Client: My target is the MHD2 domain of human BAI1-associated protein 3: DEAVAPLMKYLDEKLALLNASLVKGNLSRVLEALWELLLQAILQALGANRDVSADFYSRFHFTLEALVSFFHAEGQGLPLESLRDGSYKRLKEELRLHKCSTRECIEQF

My starting antibody Fv is: VH: QITLKESGPTLVKPTQTLTLTCTVSGFSLTLYSVNWIRQPPGKALEWLGVIFVNGKEQYNAAFMSRLTITKDNSKNQVVLTMNNMDPVDTATYYCARGGGPVRPFIFDYWGQGTLVTVSS VL: DIQMTQSPSSLSASVGDRVTITCKASQDINDYVAWYQQKPGKAPKLLIYDADIRYTGVPDRFSGSGYGTDFTFTISSLQPEDIATYFCQQYFTSNATFGQGTKLEIK

Predicted complex (target, then binder):
Amino acid sequence: DEAVAPLMKYLDEKLALLNASLVKGNLSRVLEALWELLLQAILQALGANRDVSADFYSRFHFTLEALVSFFHAEGQGLPLESLRDGSYKRLKEELRLHKCSTRECIEQF
Amino acid sequence: QITLKESGPTLVKPTQTLTLTCTVSGFSLTLYSVNWIRQPPGKALEWLGVIFVNGKEQYNAAFMSRLTITKDNSKNQVVLTMNNMDPVDTATYYCARGGGPVRPFIFDYWGQGTLVTVSS
Amino acid sequence: DIQMTQSPSSLSASVGDRVTITCKASQDINDYVAWYQQKPGKAPKLLIYDADIRYTGVPDRFSGSGYGTDFTFTISSLQPEDIATYFCQQYFTSNATFGQGTKLEIK
């Protein structure tokens, strides 16, 4: 996904630095905190942008799955069950309520 | 054409170690993960584990003490090793390609499977 | 682990019939459900992912729906070549779990 590539590169560089500086248990706690902060920022931004297009919501859903994949890091990051529960479920339901089916969102990218 | 093919012994004795090889074609192990999944006779499919593009593994907790998955990207091979086999491990064993970085746990191409029988 | 309870376990229908198979997840898994077809003696094939998206090359008669815990797989007009066992699968977690399968036969 070209829209998120610069963000992913930035996150990869910063997380590599953190990984080198932290014991494994502390890295997981930092990732959990970052994930929650990111989700809250996204939820806040969605609440502030009431008149965004259905196209925005469909592209955003694909971006959200790419972020999940990034934090999962092929098993080296957070477990999928941690990433996809809690605030993420609320965010995903909010995207659905804006009538952006997951299928339509994915196909537009 | 994307294919996966499982090979290895079809009969093992209890306590022995099972080694199965998945040979892949039509895609690169540097781009797609490969999973092992089994189906005991008359029962549901069970996911055993994955080897990711980066070479790291993840296993089903119920089996993780007995499983090792390795790969050789240049030989297009993924190898499952399962220790201390028991008759309850009799099943058809499949390898399957993960659906890509965003959906690594959907399985878009499967091998034909190989029946492994564990008996004296 | 997330349990996927599939029903019915077997089903017999005529060519042209509408066939419906269901899966119920033991917890909310949003739309992280896939459906597979396995013909006798053949490898499983992915038909549907994300609950309602057809995989490439899958005929239009196959569809899926659902969100949360209740999911449905439908064949709109059964064809003779659709004799198979059908499975649902969750991938909300990395520990993928499958329904026990529905064996579909033609009358």
């Amino acid at each position: 996904d070209e829209a998120v590539a610069p963000l992913m590169k930035y996150l990869d560089e910063k997380l590599a630095l953190l990984n080198a500086s932290l014991v494994k248990g502390n890295l997981s706690r930092v990732l959990e905190a970052l994930w929650e902060l990111l989700l809250q920022a996204i939820l806040q931004a969605l609440g502030a942008n009431r008149d965004v297009s259905a196209d925005f919501y469909s592209r955003f859903h694909f971006t959200l799955e790419a972020l999940v994949s990034f934090f999962h890091a092929e098993g080296q990051g957070l477990p999928l069950e941690s990433l996809r529960d809690g605030s993420y479920k609320r965010l995903k339901e909010e995207l659905r309520l804006h009538k952006c089916s997951t299928r339509e969102c994915i196909e537009q990218f | 054409q994307i294919t996966l093919k499982e090979s290895g012994p079809t009969l093992v004795k209890p306590t022995q170690t099972l080694t199965l090889t998945c040979t892949v074609s039509g895609f690169s192990l540097t781009l797609y993960s490969v999973n092992w999944i089994r189906q005991p006779p008359g029962k549901a499919l069970e996911w055993l584990g994955v080897i990711f593009v980066n070479g790291k593994e993840q296993y089903n907790a119920a089996f993780m003490s007995r499983l090792t998955i390795t790969k050789d990207n240049s030989k297009n091979q993924v190898v499952l090793t399962m220790n201390n086999m028991d008759p309850v491990d009799t099943a058809t064993y499949y390898c399957a390609r993960g659906g890509g970085p965003v959906r690594p746990f959907i399985f878009d191409y499967w091998g034909q499977g190989t029946l492994v029988t564990v008996s004296s | 682990d997330i349990q996927m309870t599939q029903s019915p376990s077997s089903l017999s229908a005529s060519v042209g019939d509408r066939v419906t198979i269901t899966c119920k997840a033991s917890q909310d898994i949003n739309d992280y459900v896939a459906w597979y077809q396995q013909k006798p003696g053949k490898a499983p094939k992915l038909l549907i992912y994300d609950a309602d998206i057809r995989y490439t090359g899958v005929p239009d008669r196959f569809s899926g729906s659902g969100y949360g815990t209740d999911f449905t797989f439908t064949i709109s007009s059964l064809q003779p070549e659709d004799i198979a066992t059908y499975f649902c699968q969750q991938y909300f977690t990395s520990n993928a779990t499958f329904g026990q399968g529905t064996k579909l036969e033609i009358k």

How does it sit?

Consultant: Every structure and binding change here is a computed prediction, not an observation. Numbering is sequential along each chain. HC and LC mark the antibody's heavy and light chains; unmarked residues are the target's.

The site is mostly helical. LC Tyr32 hydrogen-bonds to Glu65, Arg84 and Tyr88, while LC Asp28 and LC Asp31 form salt bridges with Lys89 and Lys92, respectively. CDR-H3 meets Glu65, Ser69 and Leu80, and CDR-H2 covers the loop around Glu74.

Client: HC Val102 rests against Glu65. Does HC Val102→Pro gain or lose affinity?

Consultant: Neither; predicted affinity is conserved, so the baseline stays. Proline adds contact with Phe62, but HC Pro101 loses its backbone hydrogen bond to Ser69, perhaps offsetting that.

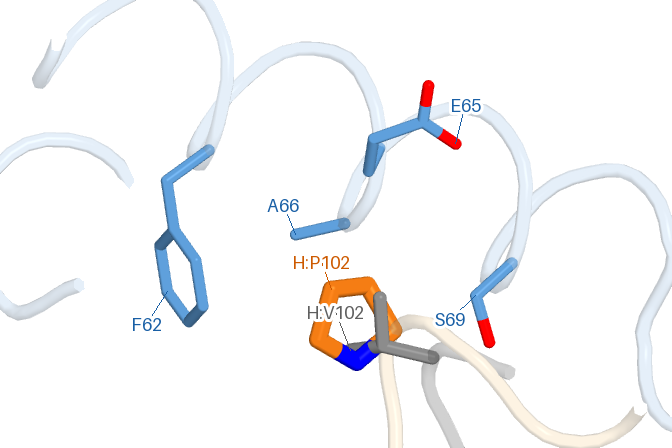
HC Val102→Pro near Phe62, Glu65, Ala66 and Ser69, with the old side chain gray, the new orange and target residues blue. Throughout, dashed lines are the polar contacts of just the one model drawn; the text counts only contacts that most of the models share.

Client: LC Thr93, in CDR-L3, touches Glu81. Can I order LC Thr93→Ser without losing binding?

Consultant: Binding is expected to hold steady, leaving the baseline unchanged. Serine still reaches Glu81, so threonine's methyl seems dispensable.

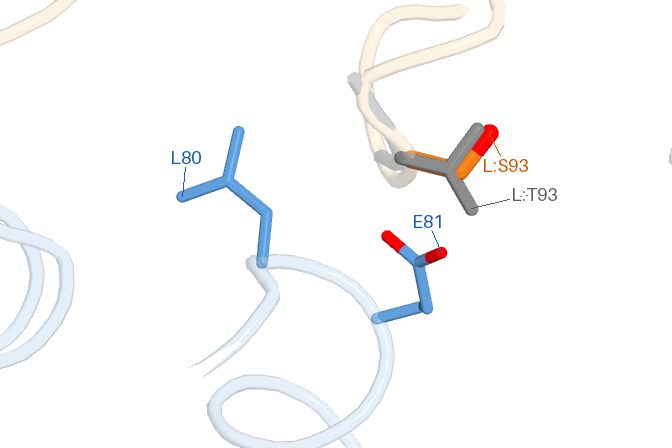
LC Thr93→Ser beside Leu80 and Glu81.

Client: LC Phe92 lies against Arg84 and Lys89, its backbone hydrogen-bonded to Arg84. Is LC Phe92→Gln harmful?

Consultant: No, it is predicted neutral and isn't kept. Glutamine loses Lys89 but adds a hydrogen bond to Arg84's backbone, plausibly an even trade.

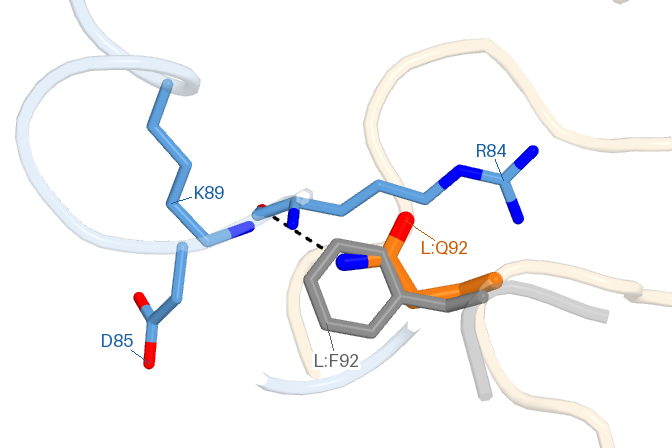
LC Phe92→Gln with Arg84, Asp85 and Lys89.

Client: HC Asn54 hydrogen-bonds to Glu74; HC Arg103 has no stable partner. Do HC Asn54→Lys and HC Arg103→Val together raise or lower affinity?

Consultant: Modelled affinity is similar, and the baseline stands. Lysine touches Glu74 without the hydrogen bonds or a salt bridge. The contacts don't explain why that costs so little.

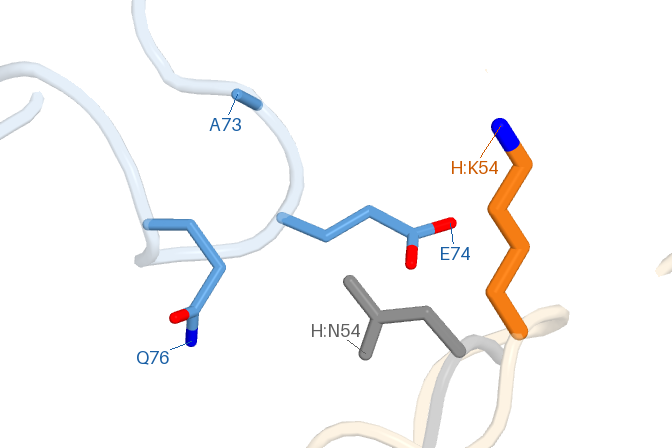
HC Asn54→Lys near Ala73, Glu74 and Gln76.

Client: HC Phe52, in CDR-H2, contacts His72 and Glu74. Is HC Phe52→Tyr safe to order?

Consultant: Yes, predicted binding improves, making this the baseline. Tyrosine keeps both contacts and reaches Gly75. Its hydroxyl may suit this polar loop, though no new hydrogen bond appears.

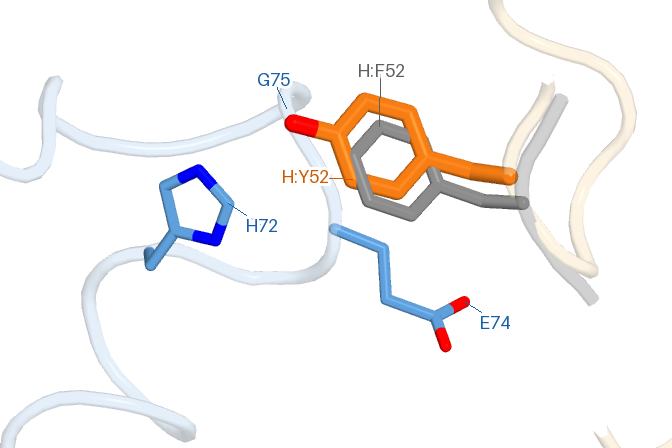
HC Phe52→Tyr beside His72, Glu74 and Gly75.

Client: With HC Tyr52 touching those three residues, would HC Tyr52→His hurt?

Consultant: No, it is computed to be neutral; tyrosine stays. Histidine retains only Glu74, while HC Val102 picks up Phe62, so tyrosine's wider reach appears replaceable.

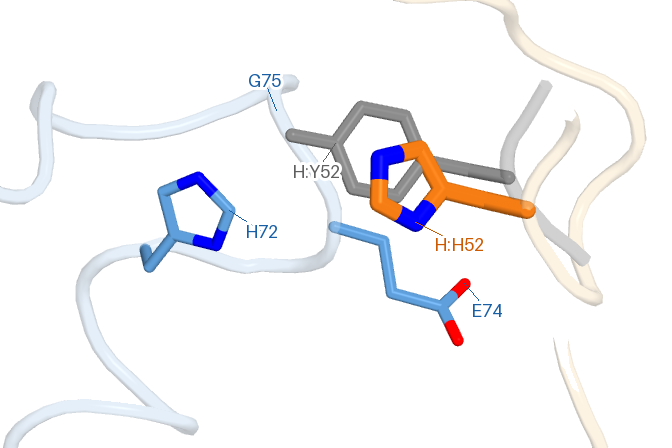
HC Tyr52→His with His72, Glu74 and Gly75.

Client: LC Asp28 pairs with Lys89, and LC Tyr32 nestles among Glu65, Arg84, Tyr88 and Lys92. How do LC Asp28→Tyr and LC Tyr32→Asp, both in CDR-L1, change affinity?

Consultant: Predicted affinity falls sharply, and both are dropped. No reliable pose emerges, so new contacts are unknown. Removing a salt bridge and a well-connected ring while placing an acid near Glu65 could explain it, but neither edit is isolated.

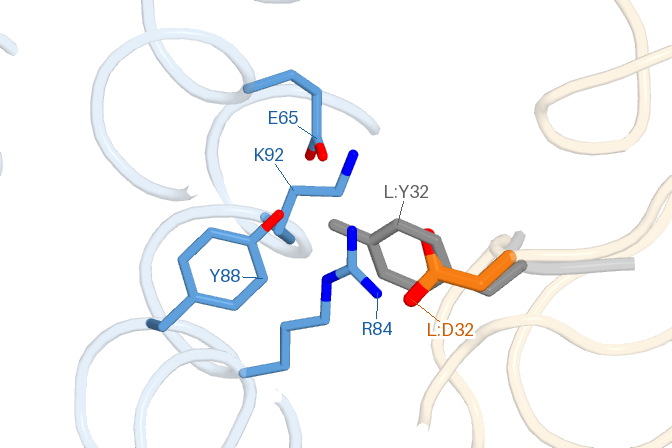
LC Tyr32→Asp with Glu65, Arg84, Tyr88 and Lys92.

Client: HC Tyr52 spans His72, Glu74 and Gly75, and HC Phe105 leans on Leu80. Can I order HC Tyr52→Gln with HC Phe105→Asn without worry?

Consultant: No, a large loss is predicted, so the baseline holds. Glutamine keeps only Glu74, and asparagine scarcely reaches Leu80. Replacing two rings with polar groups probably sacrifices too much packing.

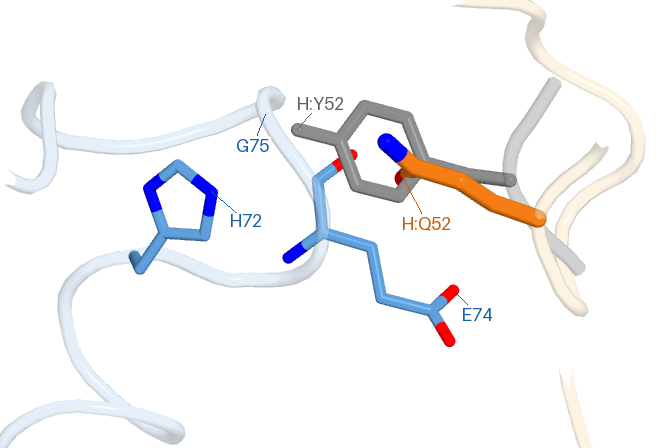
HC Tyr52→Gln near His72, Glu74 and Gly75.

Client: This round pairs HC Tyr52→Ser, at that same loop, with LC Ser94→Asn, whose serine grazes Leu80 and Glu81. Is that harmful?

Consultant: Yes, it is predicted harmful, and neither is kept. HC Ser52 hydrogen-bonds to Glu74, and LC Asn94 just brushes Leu80. CDR-L1 loses some contacts with Lys89 and Lys92, suggesting a shifted fit.

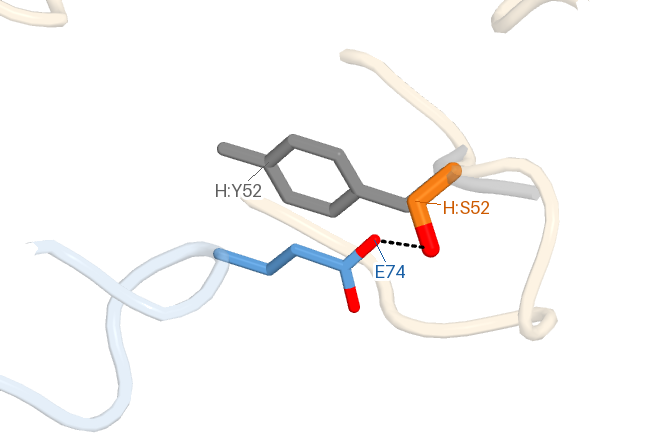
HC Tyr52→Ser beside Glu74, with the old binder laid onto the new pose.

Client: HC Val53 hardly meets Glu74. Does HC Val53→Lys gain or lose affinity?

Consultant: Neither, by prediction, so valine remains. Lysine forms a salt bridge with Glu74, but the cost of shedding water and restraining a flexible chain may cancel the benefit.

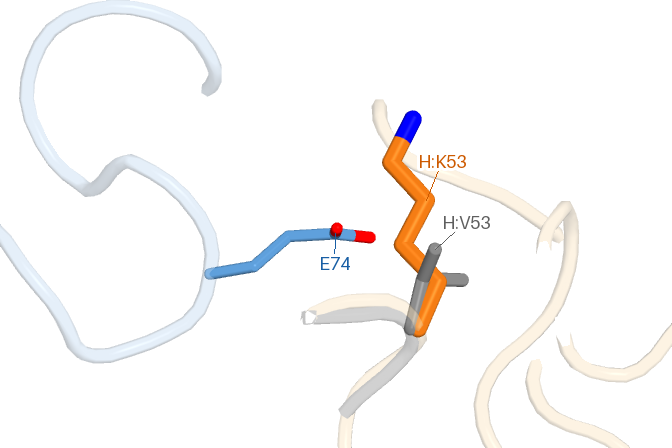
HC Val53→Lys beside Glu74.

Client: HC Tyr52 still covers His72, Glu74 and Gly75, and HC Val102 meets Glu65. Could I safely order HC Tyr52→Asn with HC Val102→His?

Consultant: Yes, modelled binding holds steady; the baseline is unchanged. Asparagine hydrogen-bonds to Glu74's backbone, and histidine contacts Phe62, Glu65 and Ala66. Either might compensate for the missing tyrosine.

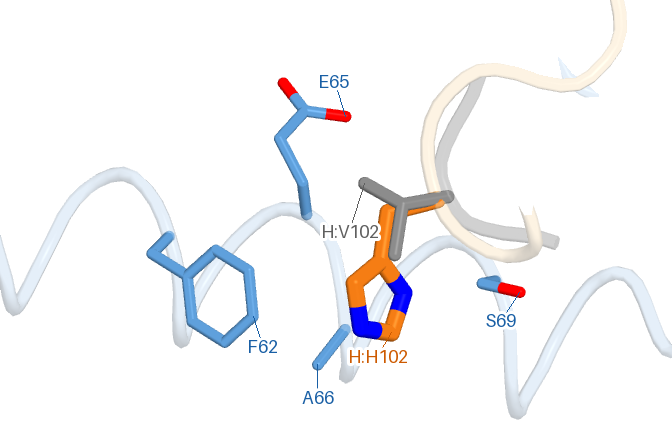
HC Val102→His among Phe62, Glu65, Ala66 and Ser69.

Client: HC Lys56 touches Gly75 and Gln76, and LC Asn30 touches Lys92. Are HC Lys56→Asn and LC Asn30→Asp likely to harm binding?

Consultant: No, the pair is predicted beneficial and joins the baseline. HC Asn56 keeps Gln76 and hydrogen-bonds to Glu74's backbone. LC Asp30 keeps Lys92 and adds a salt bridge with Lys89. Another acid plausibly suits those lysines, though either edit could drive the gain.

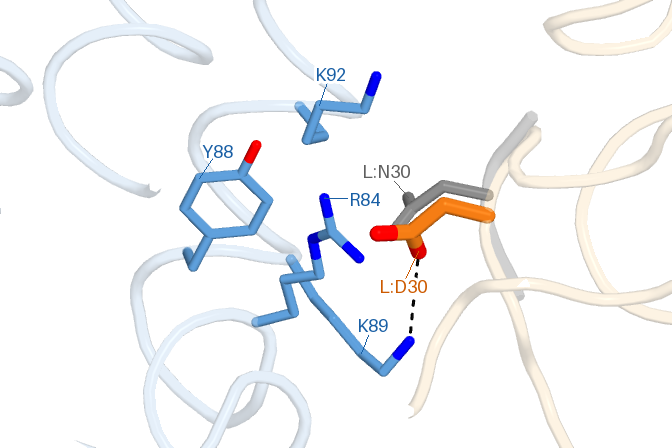
LC Asn30→Asp near Arg84, Tyr88, Lys89 and Lys92.

Client: HC Gln58 only skims His72, as HC Arg103 does His61. Which way does affinity go with HC Gln58→Ser and HC Arg103→Tyr?

Consultant: It rises slightly in the prediction, and both carry forward. Serine merely grazes Gly75, while tyrosine settles against Phe62 and Glu65. LC Asp50 also gains a hydrogen bond to His61, and LC Ile53 meets Phe62. Broader coverage of this helix may help, but the edits aren't separated.

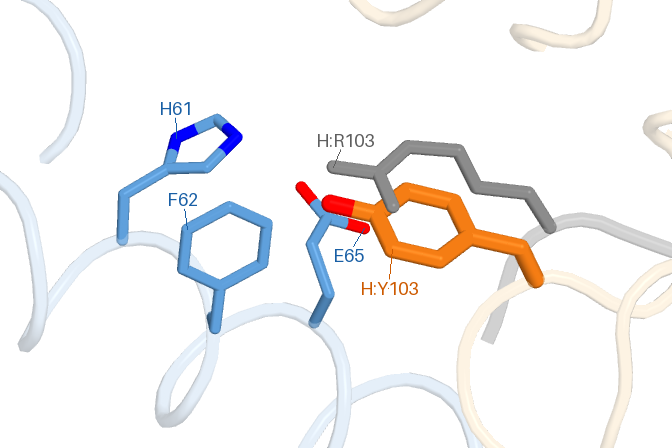
HC Arg103→Tyr beside His61, Phe62 and Glu65.

Client: LC Gln27 has no lasting contact, and LC Phe92 meets Glu81, Arg84 and Lys89. Can I order LC Gln27→Tyr with LC Phe92→Glu without losing binding?

Consultant: Yes, binding is expected to stay level, and neither is adopted. Tyrosine hydrogen-bonds to Asp85. Glutamate keeps Arg84 and bridges to Lys89, perhaps just repaying the lost ring's packing.

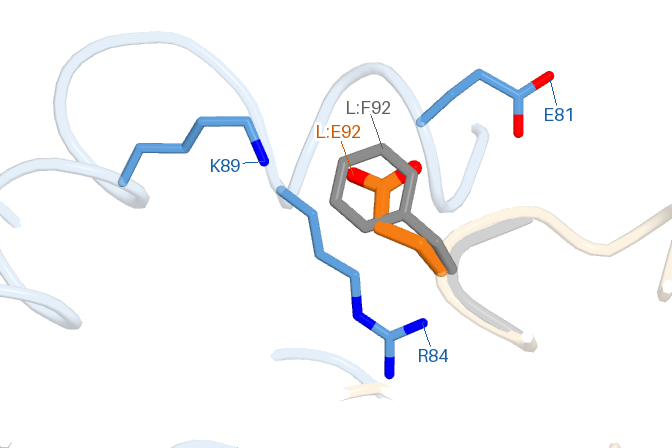
LC Phe92→Glu with Glu81, Arg84 and Lys89.

Client: Which design is best overall?

Consultant: The baseline from round thirteen: VH: QITLKESGPTLVKPTQTLTLTCTVSGFSLTLYSVNWIRQPPGKALEWLGVIYVNGNESYNAAFMSRLTITKDNSKNQVVLTMNNMDPVDTATYYCARGGGPVYPFIFDYWGQGTLVTVSS VL: DIQMTQSPSSLSASVGDRVTITCKASQDIDDYVAWYQQKPGKAPKLLIYDADIRYTGVPDRFSGSGYGTDFTFTISSLQPEDIATYFCQQYFTSNATFGQGTKLEIK

It carries HC Phe52→Tyr, HC Lys56→Asn, HC Gln58→Ser, HC Arg103→Tyr and LC Asn30→Asp. Its predicted binding is far better than the starting design's, with a confidently modelled interface.

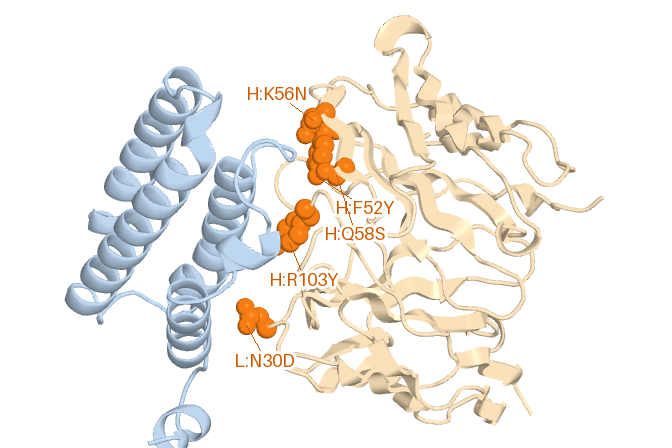
The final complex, target pale blue and binder pale orange, with side chains that differ from the start as orange spheres.

Client: So what does this target want?

Consultant: The predictions favor acids at LC 28, 30 and 31 facing Lys89 and Lys92, with LC Tyr32 linking Glu65, Arg84 and Tyr88. LC 91 and 92 hold Arg84 through their backbones, which may be why LC 92 accepts varied side chains.

On the heavy chain, they favor tyrosine at HC 52 and asparagines at HC 54 and 56 along the Glu74 loop, though HC 52 tolerates histidine. They also favor aromatics at HC 103 and 105, against Phe62 and Leu80 respectively.

They argue against removing LC Asp28 and LC Tyr32 together, trading both HC Tyr52 and HC Phe105 for amides, or pairing HC Ser52 with LC Asn94. An extra salt bridge alone does not guarantee better predicted binding.